# Nanobody recognition of a strand surface on FabZ

A glutamate, set in a strand among isoleucines, a histidine and a tyrosine, is the most distinctive residue of this site on FabZ, the 3-hydroxyacyl-[acyl-carrier-protein] dehydratase of *Shewanella denitrificans*. All structures and binding changes described here are computational predictions, not measurements.

Target sequence: MSNQLNTMDIKEILKYLPHRYPFLLIDRVLDFTRGESLHAIKNVTINEPFFQGHFPVQPVMPGVLILEAMAQATGLLAFKTMSEEPSPNVLYYFAGIDKARFKRVVGPGDQIHFHVKMIKERRGIGVFIGEAYVDGELACSAEIMCARREISK

Starting nanobody: QVQLQESGGGLVQAGGSLRLSCAASGSSIVYYSFGWYRQAPGKQRELLASISPTGYTKYADSVKDRFTISRDNAKNTVYLQINSLKPEDTAVYYCNSGDEFDDDEDGTYWGQGTQVTVSS

Backbone model:
Amino acid sequence: MSNQLNTMDIKEILKYLPHRYPFLLIDRVLDFTRGESLHAIKNVTINEPFFQGHFPVQPVMPGVLILEAMAQATGLLAFKTMSEEPSPNVLYYFAGIDKARFKRVVGPGDQIHFHVKMIKERRGIGVFIGEAYVDGELACSAEIMCARREISK
Amino acid sequence: QVQLQESGGGLVQAGGSLRLSCAASGSSIVYYSFGWYRQAPGKQRELLASISPTGYTKYADSVKDRFTISRDNAKNTVYLQINSLKPEDTAVYYCNSGDEFDDDEDGTYWGQGTQVTVSS
């Protein structure tokens, strides 16, 4: 009872993120703490649509898509931190990236573990540190800014 | 430039526990990773645990079930909880701030250490 994890399966994720195939890149949330951190995963398979073009001779997940998946994880943390319920009228836009580093190639068969932490929020802009691990090795790190935008309908 | 100060060591009976602290000054620790090391007399310094800026942790197999590293960015402090202590855990314990996510090799800083002595 005291060690309950805050998980989200794909059905729950779909309530918060507007992304759909082929842009939805988070499979599951394994745990989160409101206002603090979130741990999510993506399973990278040979069937990913981006391997058709990146690259025909060798499947390598584009680093910018690792960053996109990381940003989706920060969006989930932002939603869970700022709202008790999903809201179809709120989006978190990718507002900036800083300090991005790529330290390991990611490919088919890898499971990426995203660890994101909110470091500050003001005026609808959240600032996060994100890290992506594969097999316990850091593959990507970045500072990510997401901007909250309320939209009509 | 970060400066590190360890505390919380001391004399403890076997089976006991201590919480070591690594207080940082000069810079916020938000972007830094940290490691706890120990060195017994005549032995090489060994890495026990590390924690990344997001809280991702790793542990040496020898301490995995007994030691817990944590960080509190608001207090600018990193902790090592050391439980079920054995006489062989007797050593000077050091915290280190290194950032393997940064290309700058000058980001490595060490504290002065705190002595842990475990009596049988």

Numbering is sequential along each chain and follows no antibody scheme. The glutamate is the target's Glu131, which hydrogen-bonds to Ser52 and Thr54 of the binder's CDR2. CDR1 lies against the target's Ile119 and Ile129, while CDR3 reaches its Arg101. Each round alters the current lead, initially the starting nanobody, and is compared with it.

## 1. Position 98

G98R scores above the starting design and becomes the current lead. Neither glycine nor arginine at this CDR3 position contacts the target steadily. Elsewhere, the binder's Thr54 gains a backbone hydrogen bond to Glu131 and its Pro53 loses packing against Ile129, so any benefit is probably indirect.

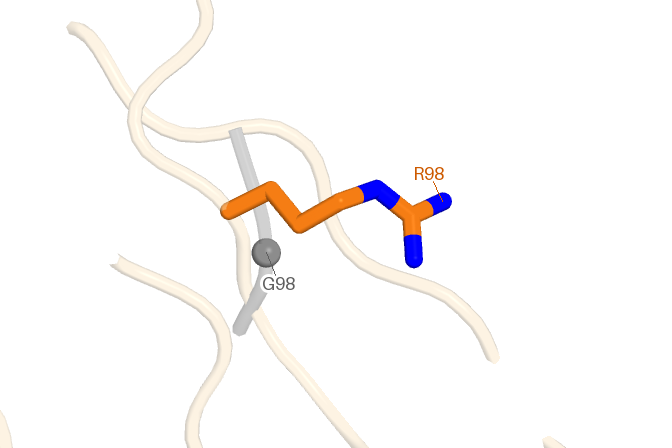
G98R, with no target residue near enough to draw; close-ups show old side chains in gray, new ones in orange and target residues in blue. Here and below, any dashes link polar atoms that lie close in one sampled model; the text goes by what most predictions agree on, which may be fewer bonds.

## 2. Positions 31 and 52

Y31Q+S52H is strongly disfavored by the calculation, and no reliable pose emerges. In the lead, Tyr31 of CDR1 rests against the target's Lys99, Ile129 and Glu143 and hydrogen-bonds to the last, while Ser52 bonds to Glu131. Losing the ring or enlarging the serine could each be responsible.

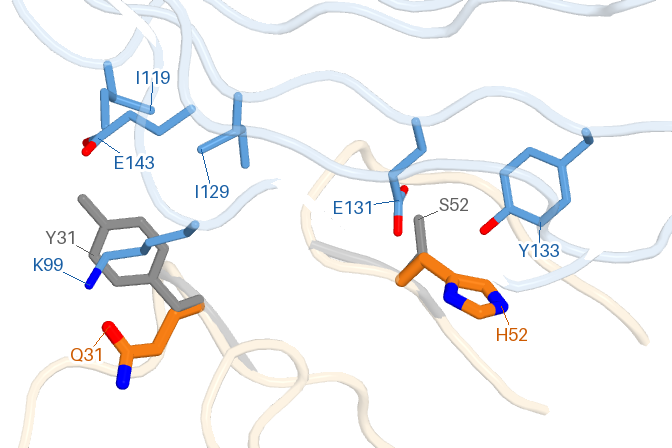
Y31Q+S52H laid onto the earlier design's pose, with target residues including Ile129, Glu131 and Glu143.

## 3. Positions 30 and 53

V30L+P53K is far inferior by the score and cannot be placed with confidence. The lead's Val30 packs against the target's Ile119, and its Pro53 grazes Lys117, Ile129 and Glu131. Both replacements are longer and may crowd the interface, but their effects cannot be separated.

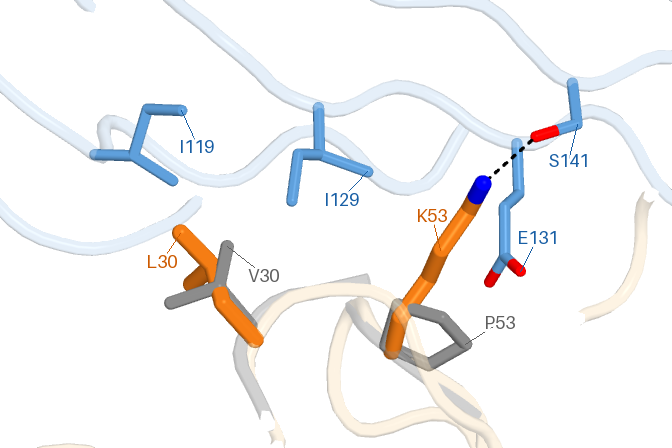
V30L+P53K with the target's Ile119, Ile129, Glu131 and Ser141.

## 4. Position 52

S52T is expected to be a much weaker binder, and its pose is uncertain. Threonine retains the hydroxyl that serine offers to the target's Glu131, adding only a methyl group. The result suggests that this position has little room for a branched side chain.

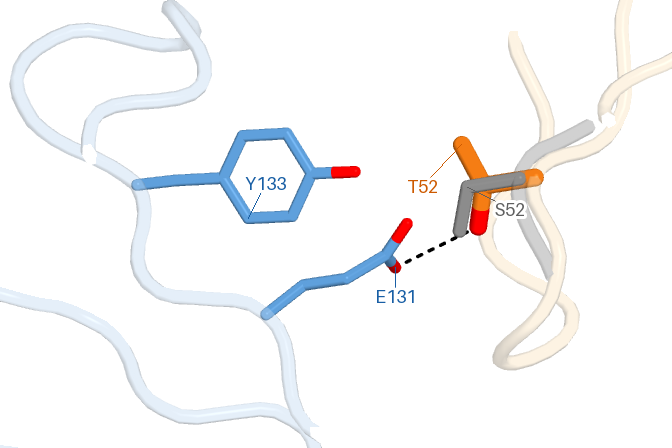
S52T with the target's Glu131 and Tyr133.

## 5. Positions 55 and 102

G55D+D102S is favored by the calculation, and both changes join G98R in the lead. Neither original residue had a steady target contact. Asp55 in CDR2 now forms a salt bridge with the target's Lys117, while Ser102 in CDR3 brushes its Arg101. The charge pair is the likelier explanation, although neither change is tested alone.

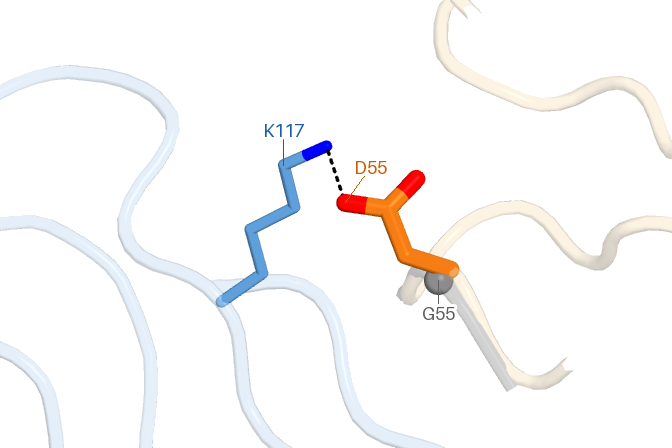
G55D with the target's Lys117.

## 6. Position 31

Y31W scores far below the lead, with no dependable pose. Tyrosine combines packing against the target's Lys99, Ile129 and Glu143 with a hydrogen bond to Glu143. Tryptophan is bulkier and places its donor differently, so it probably cannot reproduce that arrangement.

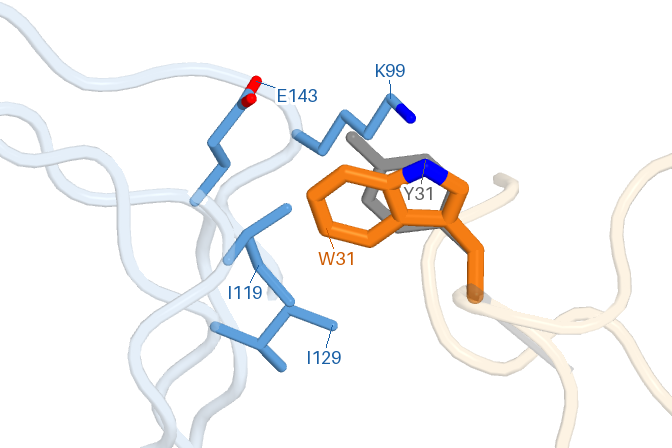
Y31W with the target's Lys99, Ile119, Ile129 and Glu143.

## 7. Position 101

F101L is inferior by the score. The phenylalanine in CDR3 covers the target's Lys99, Ile129, Ser141 and Ala142. Leucine gives up Ile129 but adds a backbone hydrogen bond to the target's Arg101. The binder's Pro53 regains Ile129, while its Tyr31 loses Lys99 and its Glu100 loses a salt bridge to Lys103. A broad ring appears to fill this space better.

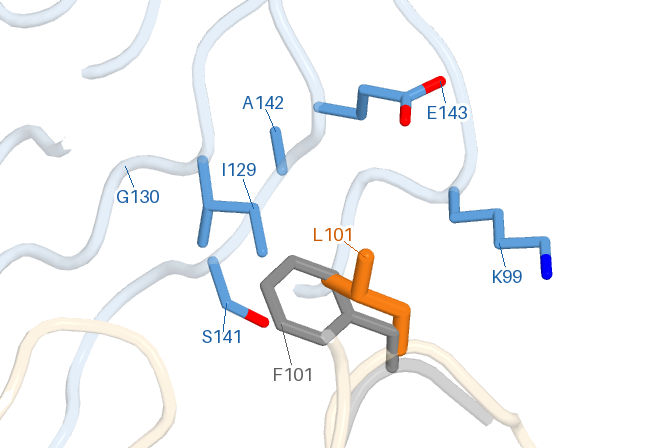
F101L with target residues including Lys99, Ile129, Ser141 and Ala142.

## 8. Positions 56 and 103

Y56W+D103N is predicted to be a weaker binder than the lead. Tryptophan in CDR2 meets the target's His115 and Tyr133 as tyrosine did, but neutral asparagine in CDR3 reduces the salt bridge with the target's Arg101 to a glancing contact. The binder's Thr54 also loses its backbone bond to Glu131, though Pro53, Asp55 and Glu100 gain contacts. The lost charge is a plausible cause, but is not isolated.

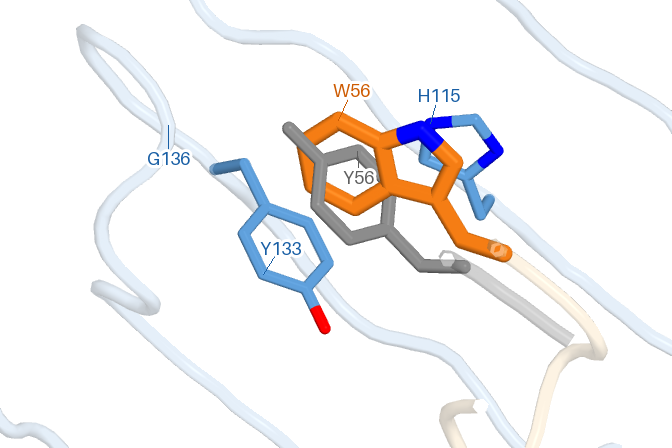
Y56W with the target's His115, Tyr133 and Gly136.

## 9. Position 100

E100L is superior by the score and is carried forward. It trades a CDR3 salt bridge with the target's Lys103 for packing against Glu131 and Ser141. Nearby, the binder's Pro53 gains Ile129 as Phe101 loses it, and Thr54 exchanges Gly130 for Lys117. Leucine may help by adding close packing while removing a negative charge near Glu131.

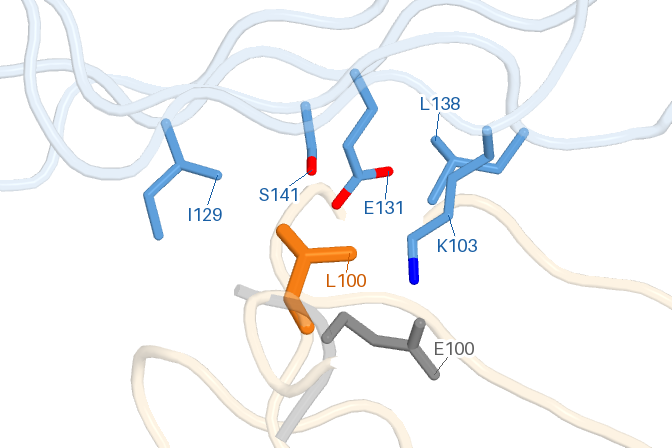
E100L with target residues including Lys103, Glu131 and Ser141.

## 10. Position 106

D106N scores about level with the lead and is not retained. Neither side chain at this CDR3 position engages the target steadily, consistent with its charge mattering little.

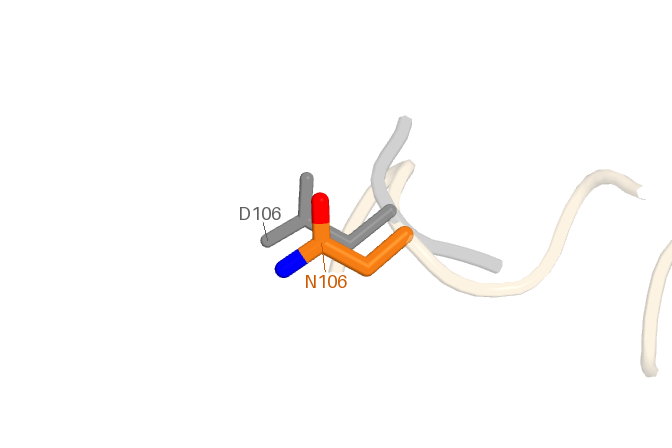
D106N, with no target residue close enough to be drawn.

## 11. Position 102

With S102W, the design falls far below the lead by the score. Serine only skims the target's Lys103, and tryptophan finds no stable contact. The contacts do not explain so large a loss; the bulky ring may disturb CDR3.

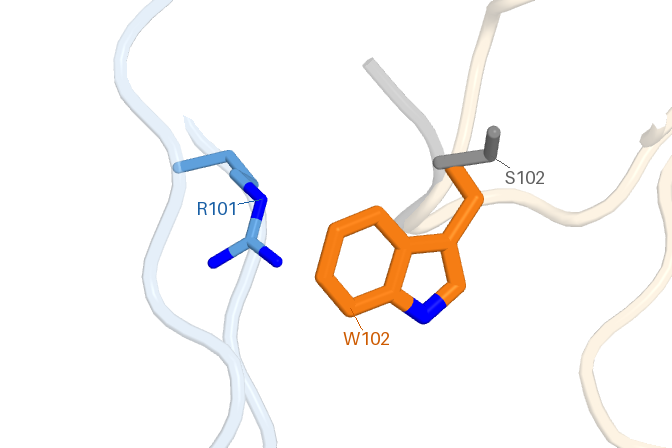
S102W with the target's Arg101.

## 12. Position 101

The calculation disfavors F101V. Valine keeps the contact with the target's Lys99 and the backbone bond to Arg101 that phenylalanine now makes, and packs against Arg101, but loses Ser141 and Ala142. Among other shifts, the binder's Asp103 loses its bridge to Arg101 and its Leu100 leaves Glu131. As with leucine, a smaller aliphatic group seems a poor substitute for the ring.

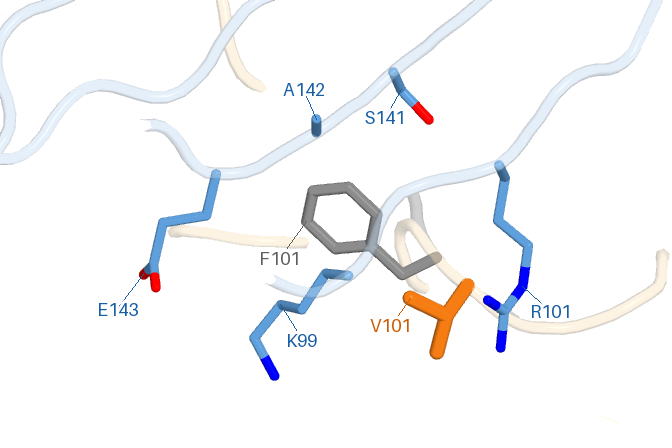
F101V with target residues including Lys99, Arg101, Ser141 and Ala142.

## 13. Position 100

L100Y is expected to bind much more weakly. Tyrosine preserves leucine's packing against the target's Glu131 and Ser141, reaches Leu138 and adds a hydrogen bond to Glu131, while the binder's Lys58 loses packing against Gly136. These contacts hardly account for the drop, though the ring may be too large to settle here without strain.

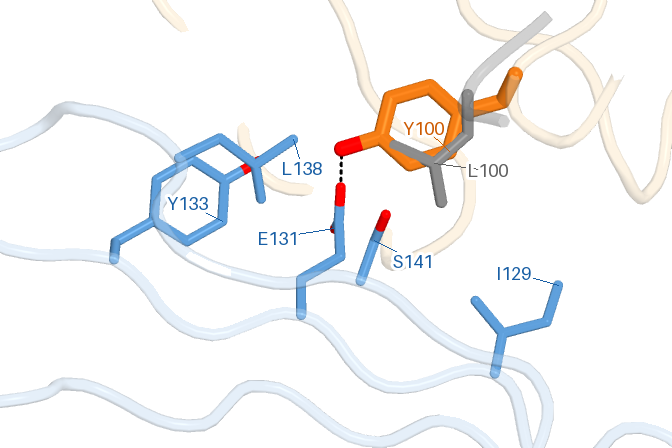
L100Y with target residues including Glu131, Leu138 and Ser141.

## 14. Position 31

Y31F is strongly disfavored by the calculation. Removing only the hydroxyl leaves the ring against the target's Ile119 and Ile129, but eliminates the Glu143 hydrogen bond and the packing against Glu143 and Lys99. The binder's Val30 also loses Ile119. Together with the glutamine and tryptophan variants, this suggests that CDR1 depends on a ring and a precisely placed hydroxyl.

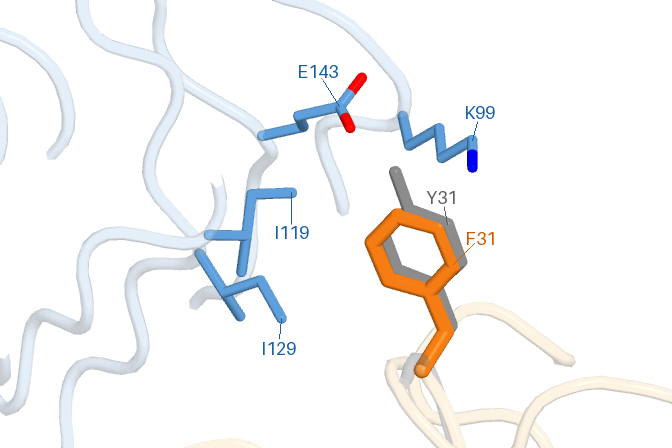
Y31F with the target's Lys99, Ile119, Ile129 and Glu143.

## 15. Positions 53 and 55

P53T+D55E is much inferior by the score. Threonine keeps proline's contact with the target's Ile129 and adds hydrogen bonding to Glu131. Glutamate keeps the Lys117 salt bridge and avoids aspartate's closeness to the target's Glu36. The binder's Thr54 gains Val116 but loses its backbone bond to Glu131. The contacts explain little; losing proline's rigidity or lengthening the acid could be costly.

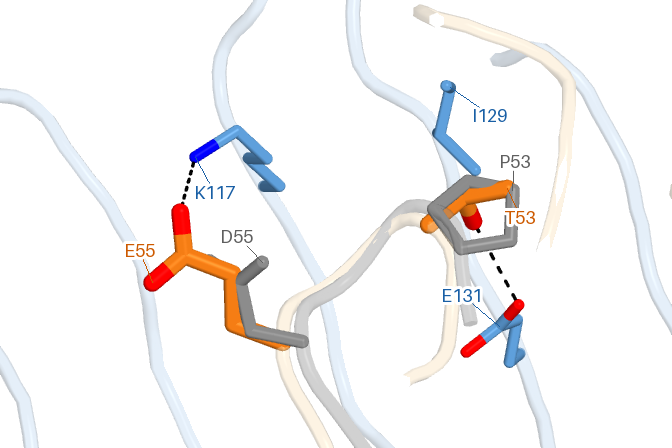
P53T+D55E with the target's Lys117, Ile129 and Glu131.

## 16. Position 53

P53R scores far below the lead and yields no trustworthy pose. It puts a long, charged side chain where proline sits against the target's Ile129. Like the lysine and threonine variants, which each carried a second change, it is consistent with a need for a compact, rigid residue.

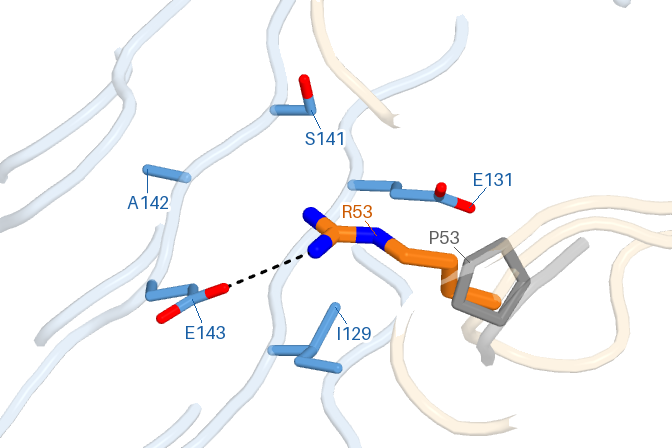
P53R with target residues including Ile129, Glu131 and Glu143.

## 17. Position 58

K58L is disfavored by the calculation. The lysine in CDR2 lies against the target's Gly136 and hydrogen-bonds to its backbone. Leucine, shorter and without a side-chain donor, makes no lasting contact, which probably explains the loss.

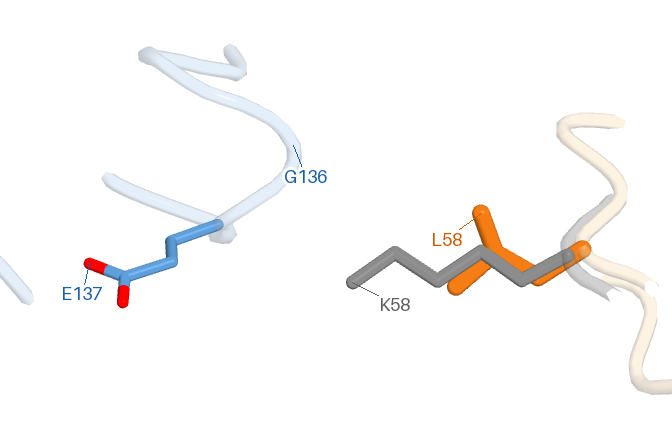
K58L with the target's Gly136 and Glu137.

## What the predictions favor on FabZ

The best design, from round 9, carries G55D+G98R+E100L+D102S. It scores far above the starting nanobody, and its interface is predicted with moderate confidence.

Final nanobody: QVQLQESGGGLVQAGGSLRLSCAASGSSIVYYSFGWYRQAPGKQRELLASISPTDYTKYADSVKDRFTISRDNAKNTVYLQINSLKPEDTAVYYCNSRDLFSDDEDGTYWGQGTQVTVSS

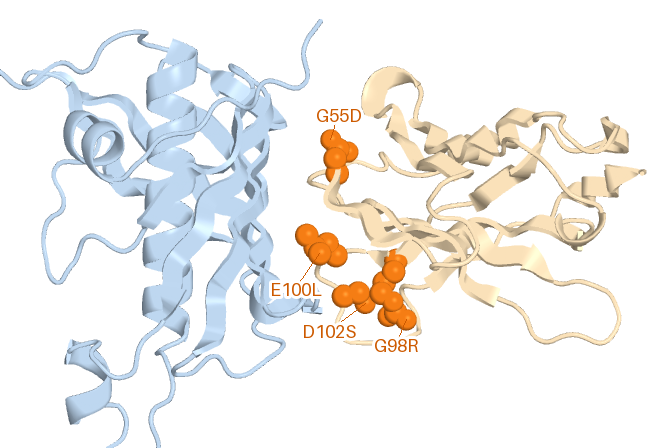
The final complex, with the target in pale blue, the binder in pale orange and side chains that differ from the start as orange spheres.

In CDR1, the predictions favor tyrosine at 31, spanning the target's isoleucines and bonding to Glu143. In CDR2, they favor small, unbranched Ser52 and the hydroxyl of Thr54 toward Glu131, with Pro53 against Ile129 and Lys58 reaching the Gly136 backbone. The binder's Val30 and Tyr56 add packing, though neither is varied alone.

In CDR3, the preference is for medium-sized, nonpolar Leu100 beside the target's Glu131 and Ser141, aromatic Phe101 over its Lys99 and Ala142, and a small residue at 102. Arg98 helps without a steady contact. The binder's Asp55 and Asp103 complement the target's Lys117 and its Arg101 and Lys103, respectively, although the evidence comes from paired changes.

The calculations argue against replacing the binder's Tyr31 or Pro53, adding bulk at 52, 100 or 102, and shrinking the side chain at 101. On this surface, an extra hydrogen bond does not by itself make a design score better.